# Nanobody mutants against UPF0225 protein CEPID_06110

The target was the bacterial UPF0225 protein CEPID_06110.

Target sequence: MNDSDRCPCCSGLSYGECCGRYHRGAAAPTAEALMRSRFSAFATHNADYLLQTWHEDSRPATLGFDDSIEFFRLNILHTTGGGPFDTHGTVEFEAFYRAGGTVGSQRENSSFTKVDGCWIYTQGEFV

Starting nanobody, numbered sequentially along the chain: QVQLVESGGGLVQAGGSLRLSCAASGFTNRFFNMAWFRRAPGKEREFVAAISWSKDKTFYTDSVKGRFTISRDHAKNTVSLQMNSLRPEDTAVYYCAAATFFLIDDVSDNYAYWGQGTRVTVSA

Modelled complex:
Amino acid sequence: MNDSDRCPCCSGLSYGECCGRYHRGAAAPTAEALMRSRFSAFATHNADYLLQTWHEDSRPATLGFDDSIEFFRLNILHTTGGGPFDTHGTVEFEAFYRAGGTVGSQRENSSFTKVDGCWIYTQGEFV
Amino acid sequence: QVQLVESGGGLVQAGGSLRLSCAASGFTNRFFNMAWFRRAPGKEREFVAAISWSKDKTFYTDSVKGRFTISRDHAKNTVSLQMNSLRPEDTAVYYCAAATFFLIDDVSDNYAYWGQGTRVTVSA
């Protein structure tokens, strides 16, 4: 993924001006920004970013990607809390993927909490 | 309706082999990763093995590496666990589990669908 590429999270910005900043160490200011950066990490197979933004209580020891699945679109459907001054938040989204020429999607409602001033993913509920 | 049904459990002597099977249904037009977990008497459920939809990724807990092999057959919608060189500590109820996309991992809370389990007893 080059910085000049369109960001996978569908913000309309380049990767370098969007999720690339968070992948390089900037703190996401909202739960939605973290969710978008994690979707971009799924799309680019950035396991380190996913693990470092995962609450330690639910963080897997082993994480893998199915190379046959390409994520290509993200729609944010609903959020609760997750603003700059909140300590908890949720983001419901629909992620679109392609596998072997077939397009599919899945909805998830993800939960986030602040730990030491940083937004962290806690768990997802599939819808 | 998503269903996972395990089979192939039983009683076997240490050093023997068993093949577990998990039949999956109700995942029409959805990708799913599959895993085996087990619960020994008096213990918490623990991860055993996982396999991706494309079968290009497999993961095993350290205690079963080299002895157990996870595989899947898309034509039959089944996942299998070949268990060789069985030990008494492998005695447990074995559960098949599935997650619909994103993750292939070793955390039971990340798997949304579960079978009823099949009992494996390994005698000394």
């Amino acid at each position: 993924m080059n910085d000049s590429d369109r960001c996978p999270c569908c913000s309309g910005l380049s990767y370098g001006e969007c999720c690339g900043r968070y992948h390089r160490g900037a703190a996401a200011p909202t739960a939605e920004a973290l969710m978008r950066s994690r979707f971009s990490a799924f799309a680019t197979h950035n396991a380190d970013y996913l693990l470092q933004t995962w609450h330690e209580d639910s963080r897997p020891a082993t994480l893998g990607f199915d190379d046959s699945i390409e994520f290509f679109r993200l729609n944010i459907l609903h959020t609760t809390g997750g603003g700059p001054f909140d300590t908890h938040g949720t983001v419901e989204f629909e992620a679109f993927y392609r596998a072997g020429g077939t397009v599919g999607s899945q909805r998830e409602n993800s939960s986030f909490t602040k730990v030491d001033g940083c937004w962290i993913y806690t768990q997802g509920e599939f819808v | 309706q998503v269903q996972l049904v395990e089979s192939g459990g039983g009683l076997v002597q240490a050093g023997g082999s068993l093949r577990l099977s998990c039949a999956a249904s109700g995942f029409t037009n959805r990708f799913f990763n599959m895993a085996w977990f087990r619960r020994a008497p008096g213990k918490e459920r623990e991860f055993v093995a996982a396999i991706s939809w494309s079968k290009d990724k497999t993961f095993y807990t350290d205690s079963v590496k080299g002895r157990f092999t996870i595989s899947r057959d898309h034509a039959k919608n089944t996942v299998s666990l070949q268990m060789n060189s069985l030990r008494p500590e492998d005695t447990a109820v074995y559960y098949c589990a599935a997650a619909t996309f994103f993750l292939i991992d070793d955390v039971s809370d990340n798997y949304a669908y579960w079978g009823q389990g099949t009992r494996v007893t390994v005698s000394a």

All structures and binding effects described here were predicted by computation, and none was measured.

## 1. F31Y, D105V

In the starting nanobody, F31 in CDR1 lay against target I69 and Y97, and D105 in CDR3 against target P60. Following these edits, the target was predicted to be bound better, and this mutant became the parent.

Y31 added target D66, V105 stayed on P60, and binder D106 gained a hydrogen bond to target T62. Valine may suit the nonpolar proline ring better than a carboxylate, though neither edit was tested alone.

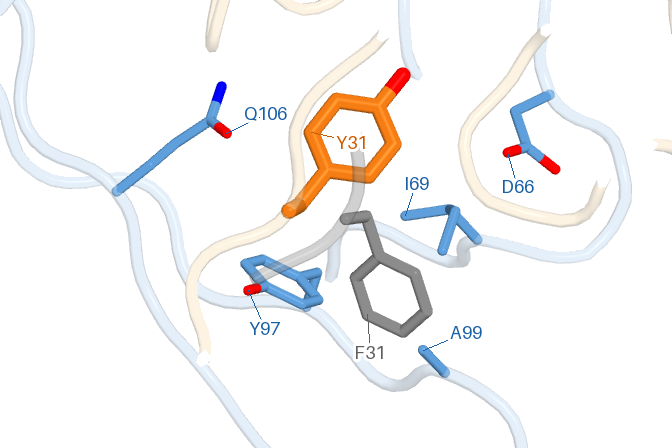
F31Y beside target D66, I69 and Y97, with the old side chain gray, the new one orange and target residues blue. Throughout, dashed lines are the polar contacts of just the one model drawn; the discussion ignores those that don't recur across predictions.

## 2. T100S, V105T

The parent's T100 made a backbone hydrogen bond to target Q106, and V105 touched target P60. In this variant, the modelled interaction was weakened, so the parent was kept.

S100 bonded to target E108 and touched F126, while binder Y31 lost target D66 and I69. T105 still met target P60, where its hydroxyl may have been a poorer match than valine's methyl group.

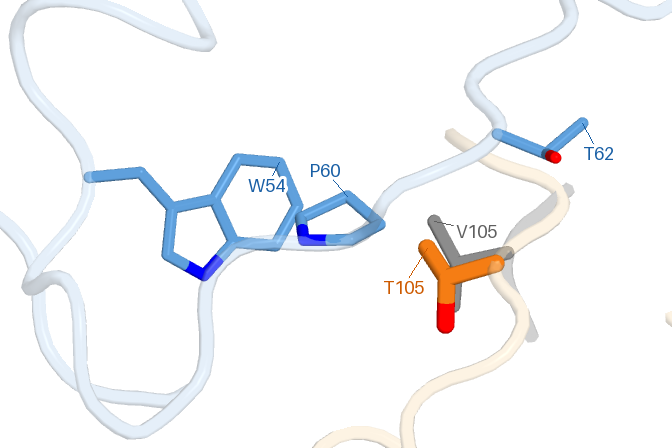
V105T with target W54, P60 and T62.

## 3. Y31F, T100S, F101P, L103V

Binder Y31 touched target D66, I69 and Y97, and T100 bonded to target Q106. F101 met target W54 and F126, while L103 sat among target F42, L50, W54, L63 and F65. The predicted affinity conferred by these edits far exceeded the parent's, and all were carried forward.

F31 spread across target I69, Y97, R98, A99, T102 and V103, with a backbone hydrogen bond to Y97. S100 bonded to target E108, P101 met target Y97, and binder V103 retained target F42, L63 and F65. Binder N29 also paired its backbone with that of target S105. Smaller CDR3 residues and a ring without a hydroxyl may together have let CDR1 settle against the target's strands.

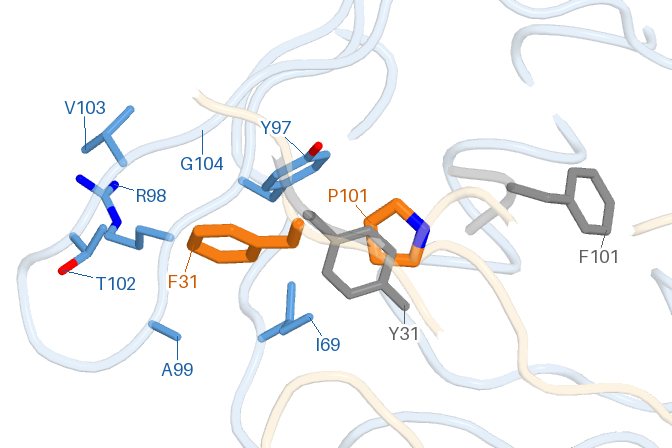
Y31F and F101P with target I69, Y97, R98, A99 and T102.

## 4. V105M, D106V

Binder V105 rested on target P60 and L63. D106 hydrogen-bonded to the backbone of target A61 and T62 and to the T62 side chain. The computed effect on binding was strongly unfavorable, and both edits were dropped.

The mutant could not be placed reliably on the target. Valine cannot reproduce aspartate's side-chain hydrogen bonds, a plausible cause, although the longer methionine may also have interfered.

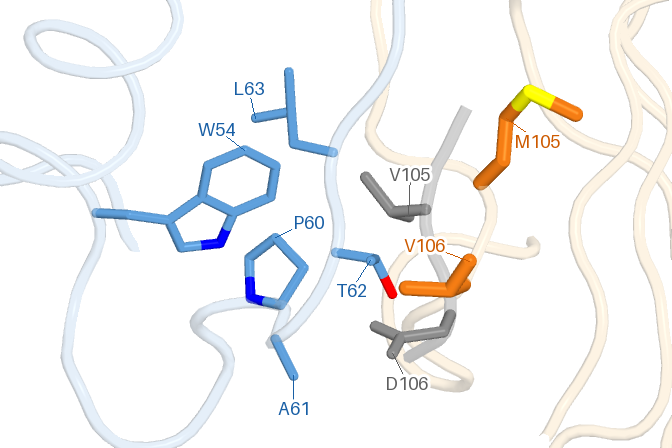
D106V and V105M laid onto the parent's pose, near target P60, A61, T62 and L63.

## 5. R30T, S52H, A99Y

Binder R30 grazed target Y97, S105 and Q106, S52 in CDR2 touched target D66, and binder A99 just reached target F126. For this nanobody, the edits were predicted to hinder binding severely, and the parent stood.

No dependable complex emerged, so contacts could not explain the loss. Rings at positions 52 and 99 may have needed more room than was available.

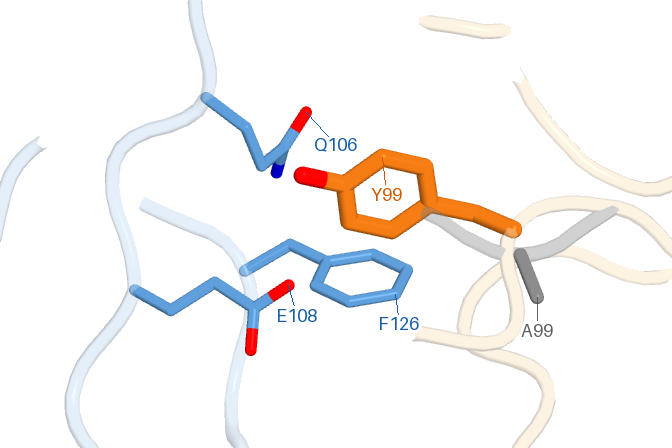
Binder A99Y overlaid on the parent's pose, with target Q106, E108 and F126.

## 6. V103L, I104R

Binder V103 contacted target F42, L63 and F65, while I104 lay on target G64 and paired with it backbone to backbone. In the computational screen, these edits were predicted to weaken binding greatly and were discarded.

The binding geometry was uncertain. Earlier designs had accommodated L103, so a long, charged arginine beside this hydrophobic patch seemed the likelier problem, though it was not isolated.

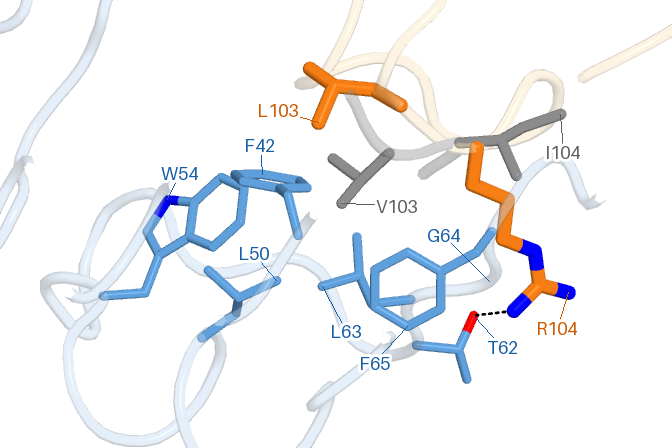
Binder V103L and I104R with target F42, L63, G64 and F65.

## 7. F31I, S54Q, D56Y

Binder F31 covered the strand surface around target Y97. S54 hydrogen-bonded to target D66, and D56 to the backbone of target D67, despite lying close to both like charges. Following these edits, the target was expected to be bound worse than by the parent, which was retained.

I31 kept only target Y97 from the old surface and made a backbone bond to Q106. Q54 and Y56 both touched target S68, but CDR2 lost hydrogen bonds to target F65, D66 and D67. Relieving the charge repulsion apparently did not repay the lost bonds and aromatic coverage.

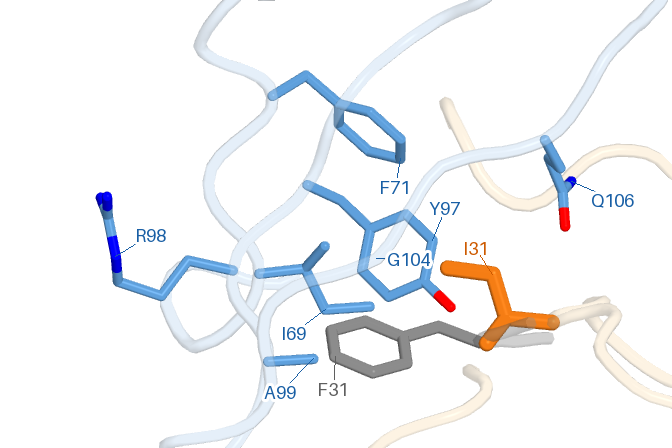
F31I with target I69, Y97, R98, A99 and Q106.

## 8. S54R, F102I, D106Y, A112W

Binder F102 occupied a site formed by target F42, F71, F93, A95, Q106 and E108. S54 bonded to target D66, D106 bonded to target A61 and T62, and A112 touched target F126. In this variant, the predicted interaction was greatly weakened, and no edit was kept.

No trustworthy pose was obtained. Removing both the F102 ring and the D106 carboxylate could explain the result, as could added bulk at 54 or 112.

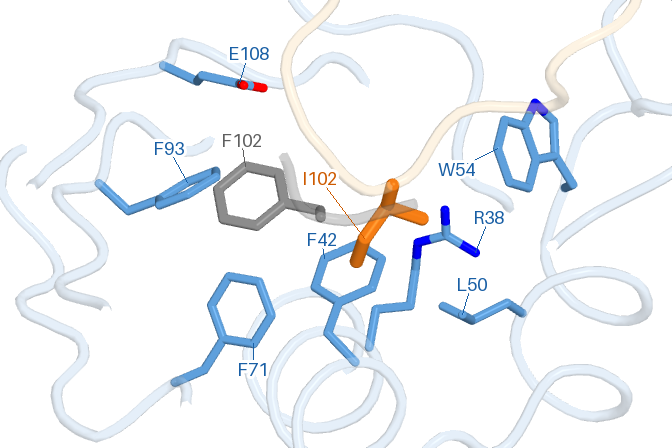
F102I superimposed on the parent's pose, among target F42, F71, F93 and E108.

## 9. F102L, V107A, N110D, A112G

Binder F102 sat in its largely aromatic site, V107 touched target P60, N110 skimmed target W54 and F126, and A112 met target F126. The computed affinity of the mutant trailed far behind the parent's, so it was set aside.

L102 reached only target F42 and F71. A107 stayed on target P60, D110 leaned on target W54, and G112 had no stable contact. Leucine probably filled the site less completely than phenylalanine, though the other edits may have contributed.

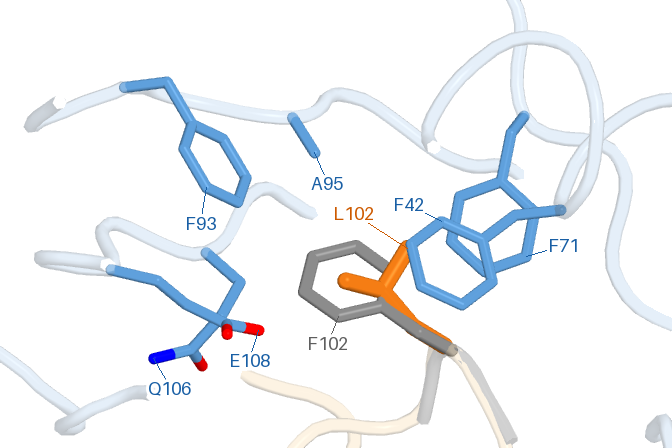
F102L with target F42, F71, F93 and A95.

## 10. V107N, D109P, A112G

Binder V107 lay on target P60, D109 brushed target S58, and A112 contacted target F126. The predicted effect on binding was favorable, making this mutant the new parent.

N107 kept target P60 and added hydrogen bonds to the backbone of S58 and R59. P109 settled against target S58, binder N110 engaged target W54 and the S58 backbone, and G112 scarcely reached target F126. An amide probably suited this loop's backbone groups, and proline may have steadied CDR3.

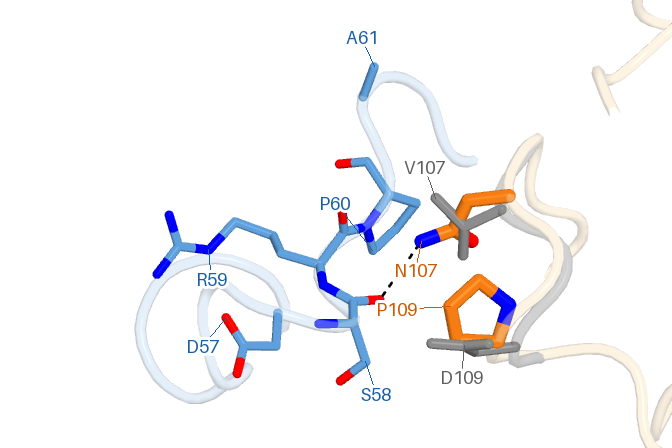
V107N and D109P beside target S58, R59 and P60.

## 11. A99S, P101V, I104M

Binder A99 grazed target F126, P101 rested on target Y97, and I104 paired with target G64. For this nanobody, the edits hindered modelled binding and were not adopted.

S99 and M104 kept the old contacts, while V101 added target I69 and F71. The contacts therefore did not explain the decline. Losing proline's restraint on the loop was one possibility.

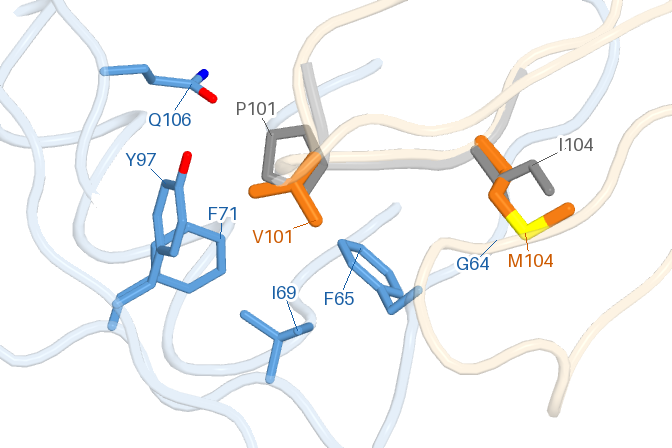
I104M and P101V with target G64, I69, F71 and Y97.

## 12. F31L, V105T

Binder F31 spanned target I69, Y97, R98, A99, T102 and V103, and V105 touched target P60. The screen predicted that these edits would weaken binding, leaving the parent in place.

L31 retained only target I69 and Y97 from that surface, and its backbone bond moved to Q106. Binder N29 lost its pairing with target S105, while T105 remained on target P60. Reduced CDR1 coverage, a more polar residue against the proline, or both may have been responsible.

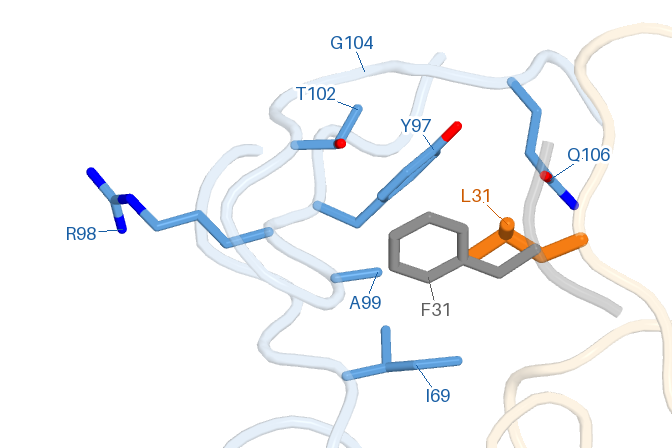
F31L with target I69, Y97, T102 and Q106.

## 13. F31A, N107S

The parent's F31 covered the patch around target Y97, and N107 bonded to the backbone of target S58 and R59. Following these edits, the target was predicted to be bound less well, and neither was kept.

A31 held only target Y97, backbone bond included, and binder N29 again lost target S105. S107 bonded to target S58 but no longer to R59. Both replacements were probably too short to do the work of their predecessors.

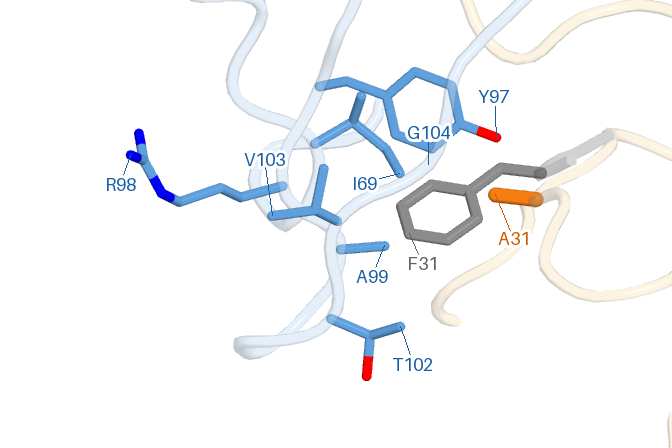
F31A with target I69, Y97, R98 and A99.

## 14. F102L, V103P, N107D, N110T

Binder F102 contacted target F42, F71, F93, A95 and Q106, and binder V103 met target F42 and F65. N107 and N110 bonded to the target backbone around S58. In this variant, the computed interaction was sharply weakened, and the parent was retained.

L102 again reached only target F42 and F71, and P103 traded target F65 for L63. D107 and T110 lost the bonds to the target backbone. An underfilled aromatic site probably combined with a looser hold on the loop, since aspartate lacks asparagine's side-chain hydrogen-bond donor.

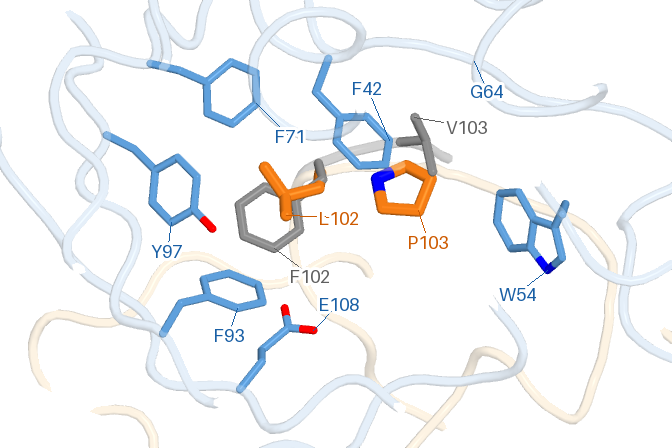
Binder F102L and V103P with target F42, W54, F71 and F93.

## 15. F31Y, D106S, Y113F

Binder F31 lay across the strands around target Y97, D106 bonded to target A61 and T62, and Y113 touched target F126. The predicted effect on binding was strongly unfavorable, and the edits were dropped.

S106 hardly reached target A61 and T62, Y31 lost target R98, T102 and V103, and F113 kept target F126. The missing aspartate bonds and a poorly accommodated tyrosine hydroxyl were both plausible causes.

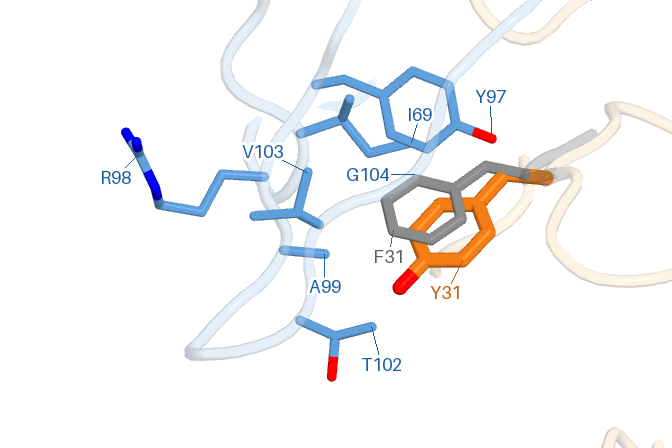
F31Y with target I69, Y97, A99, T102 and V103.

## What the predictions favored

The best design was mutant 10, predicted to bind far better than the start. It carried T100S, F101P, L103V, D105V, V107N, D109P and A112G.

Final sequence: QVQLVESGGGLVQAGGSLRLSCAASGFTNRFFNMAWFRRAPGKEREFVAAISWSKDKTFYTDSVKGRFTISRDHAKNTVSLQMNSLRPEDTAVYYCAAASPFVIVDNSPNYGYWGQGTRVTVSA

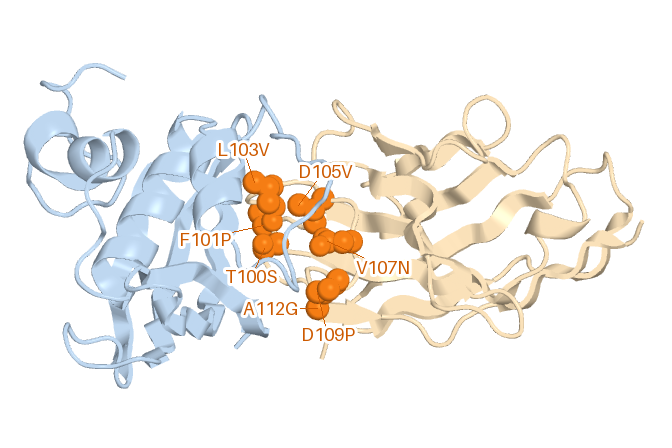
The whole final complex, with the target pale blue, the nanobody pale orange and side chains that differ from the start as orange spheres.

Because edits always came in groups, preferences at single positions remained inferences. The predictions favored phenylalanine at binder 31, across the strands around target Y97, and at binder 102, among target F42, F71 and F93. Compact CDR3 neighbors suited the surrounding surface: S100 bonding to target E108, P101 on target Y97, and valines at 103 and 105 against target F42 and P60, respectively.

Along the target loop from S58 to S68, the predictions favored hydrogen bonds. These came from binder asparagines at 107 and 110 near P109, aspartate at 106, the backbone of I104, and the short polar CDR2 residues S54 and D56.

Predicted binding fell in mutants that put aliphatic residues at binder 31 or 102, replaced D106 or N107, or placed threonine at 105. The predictions also argued against tyrosine in place of F31 in the final design, and against bulky replacements at binder 52, 54, 99 or 104.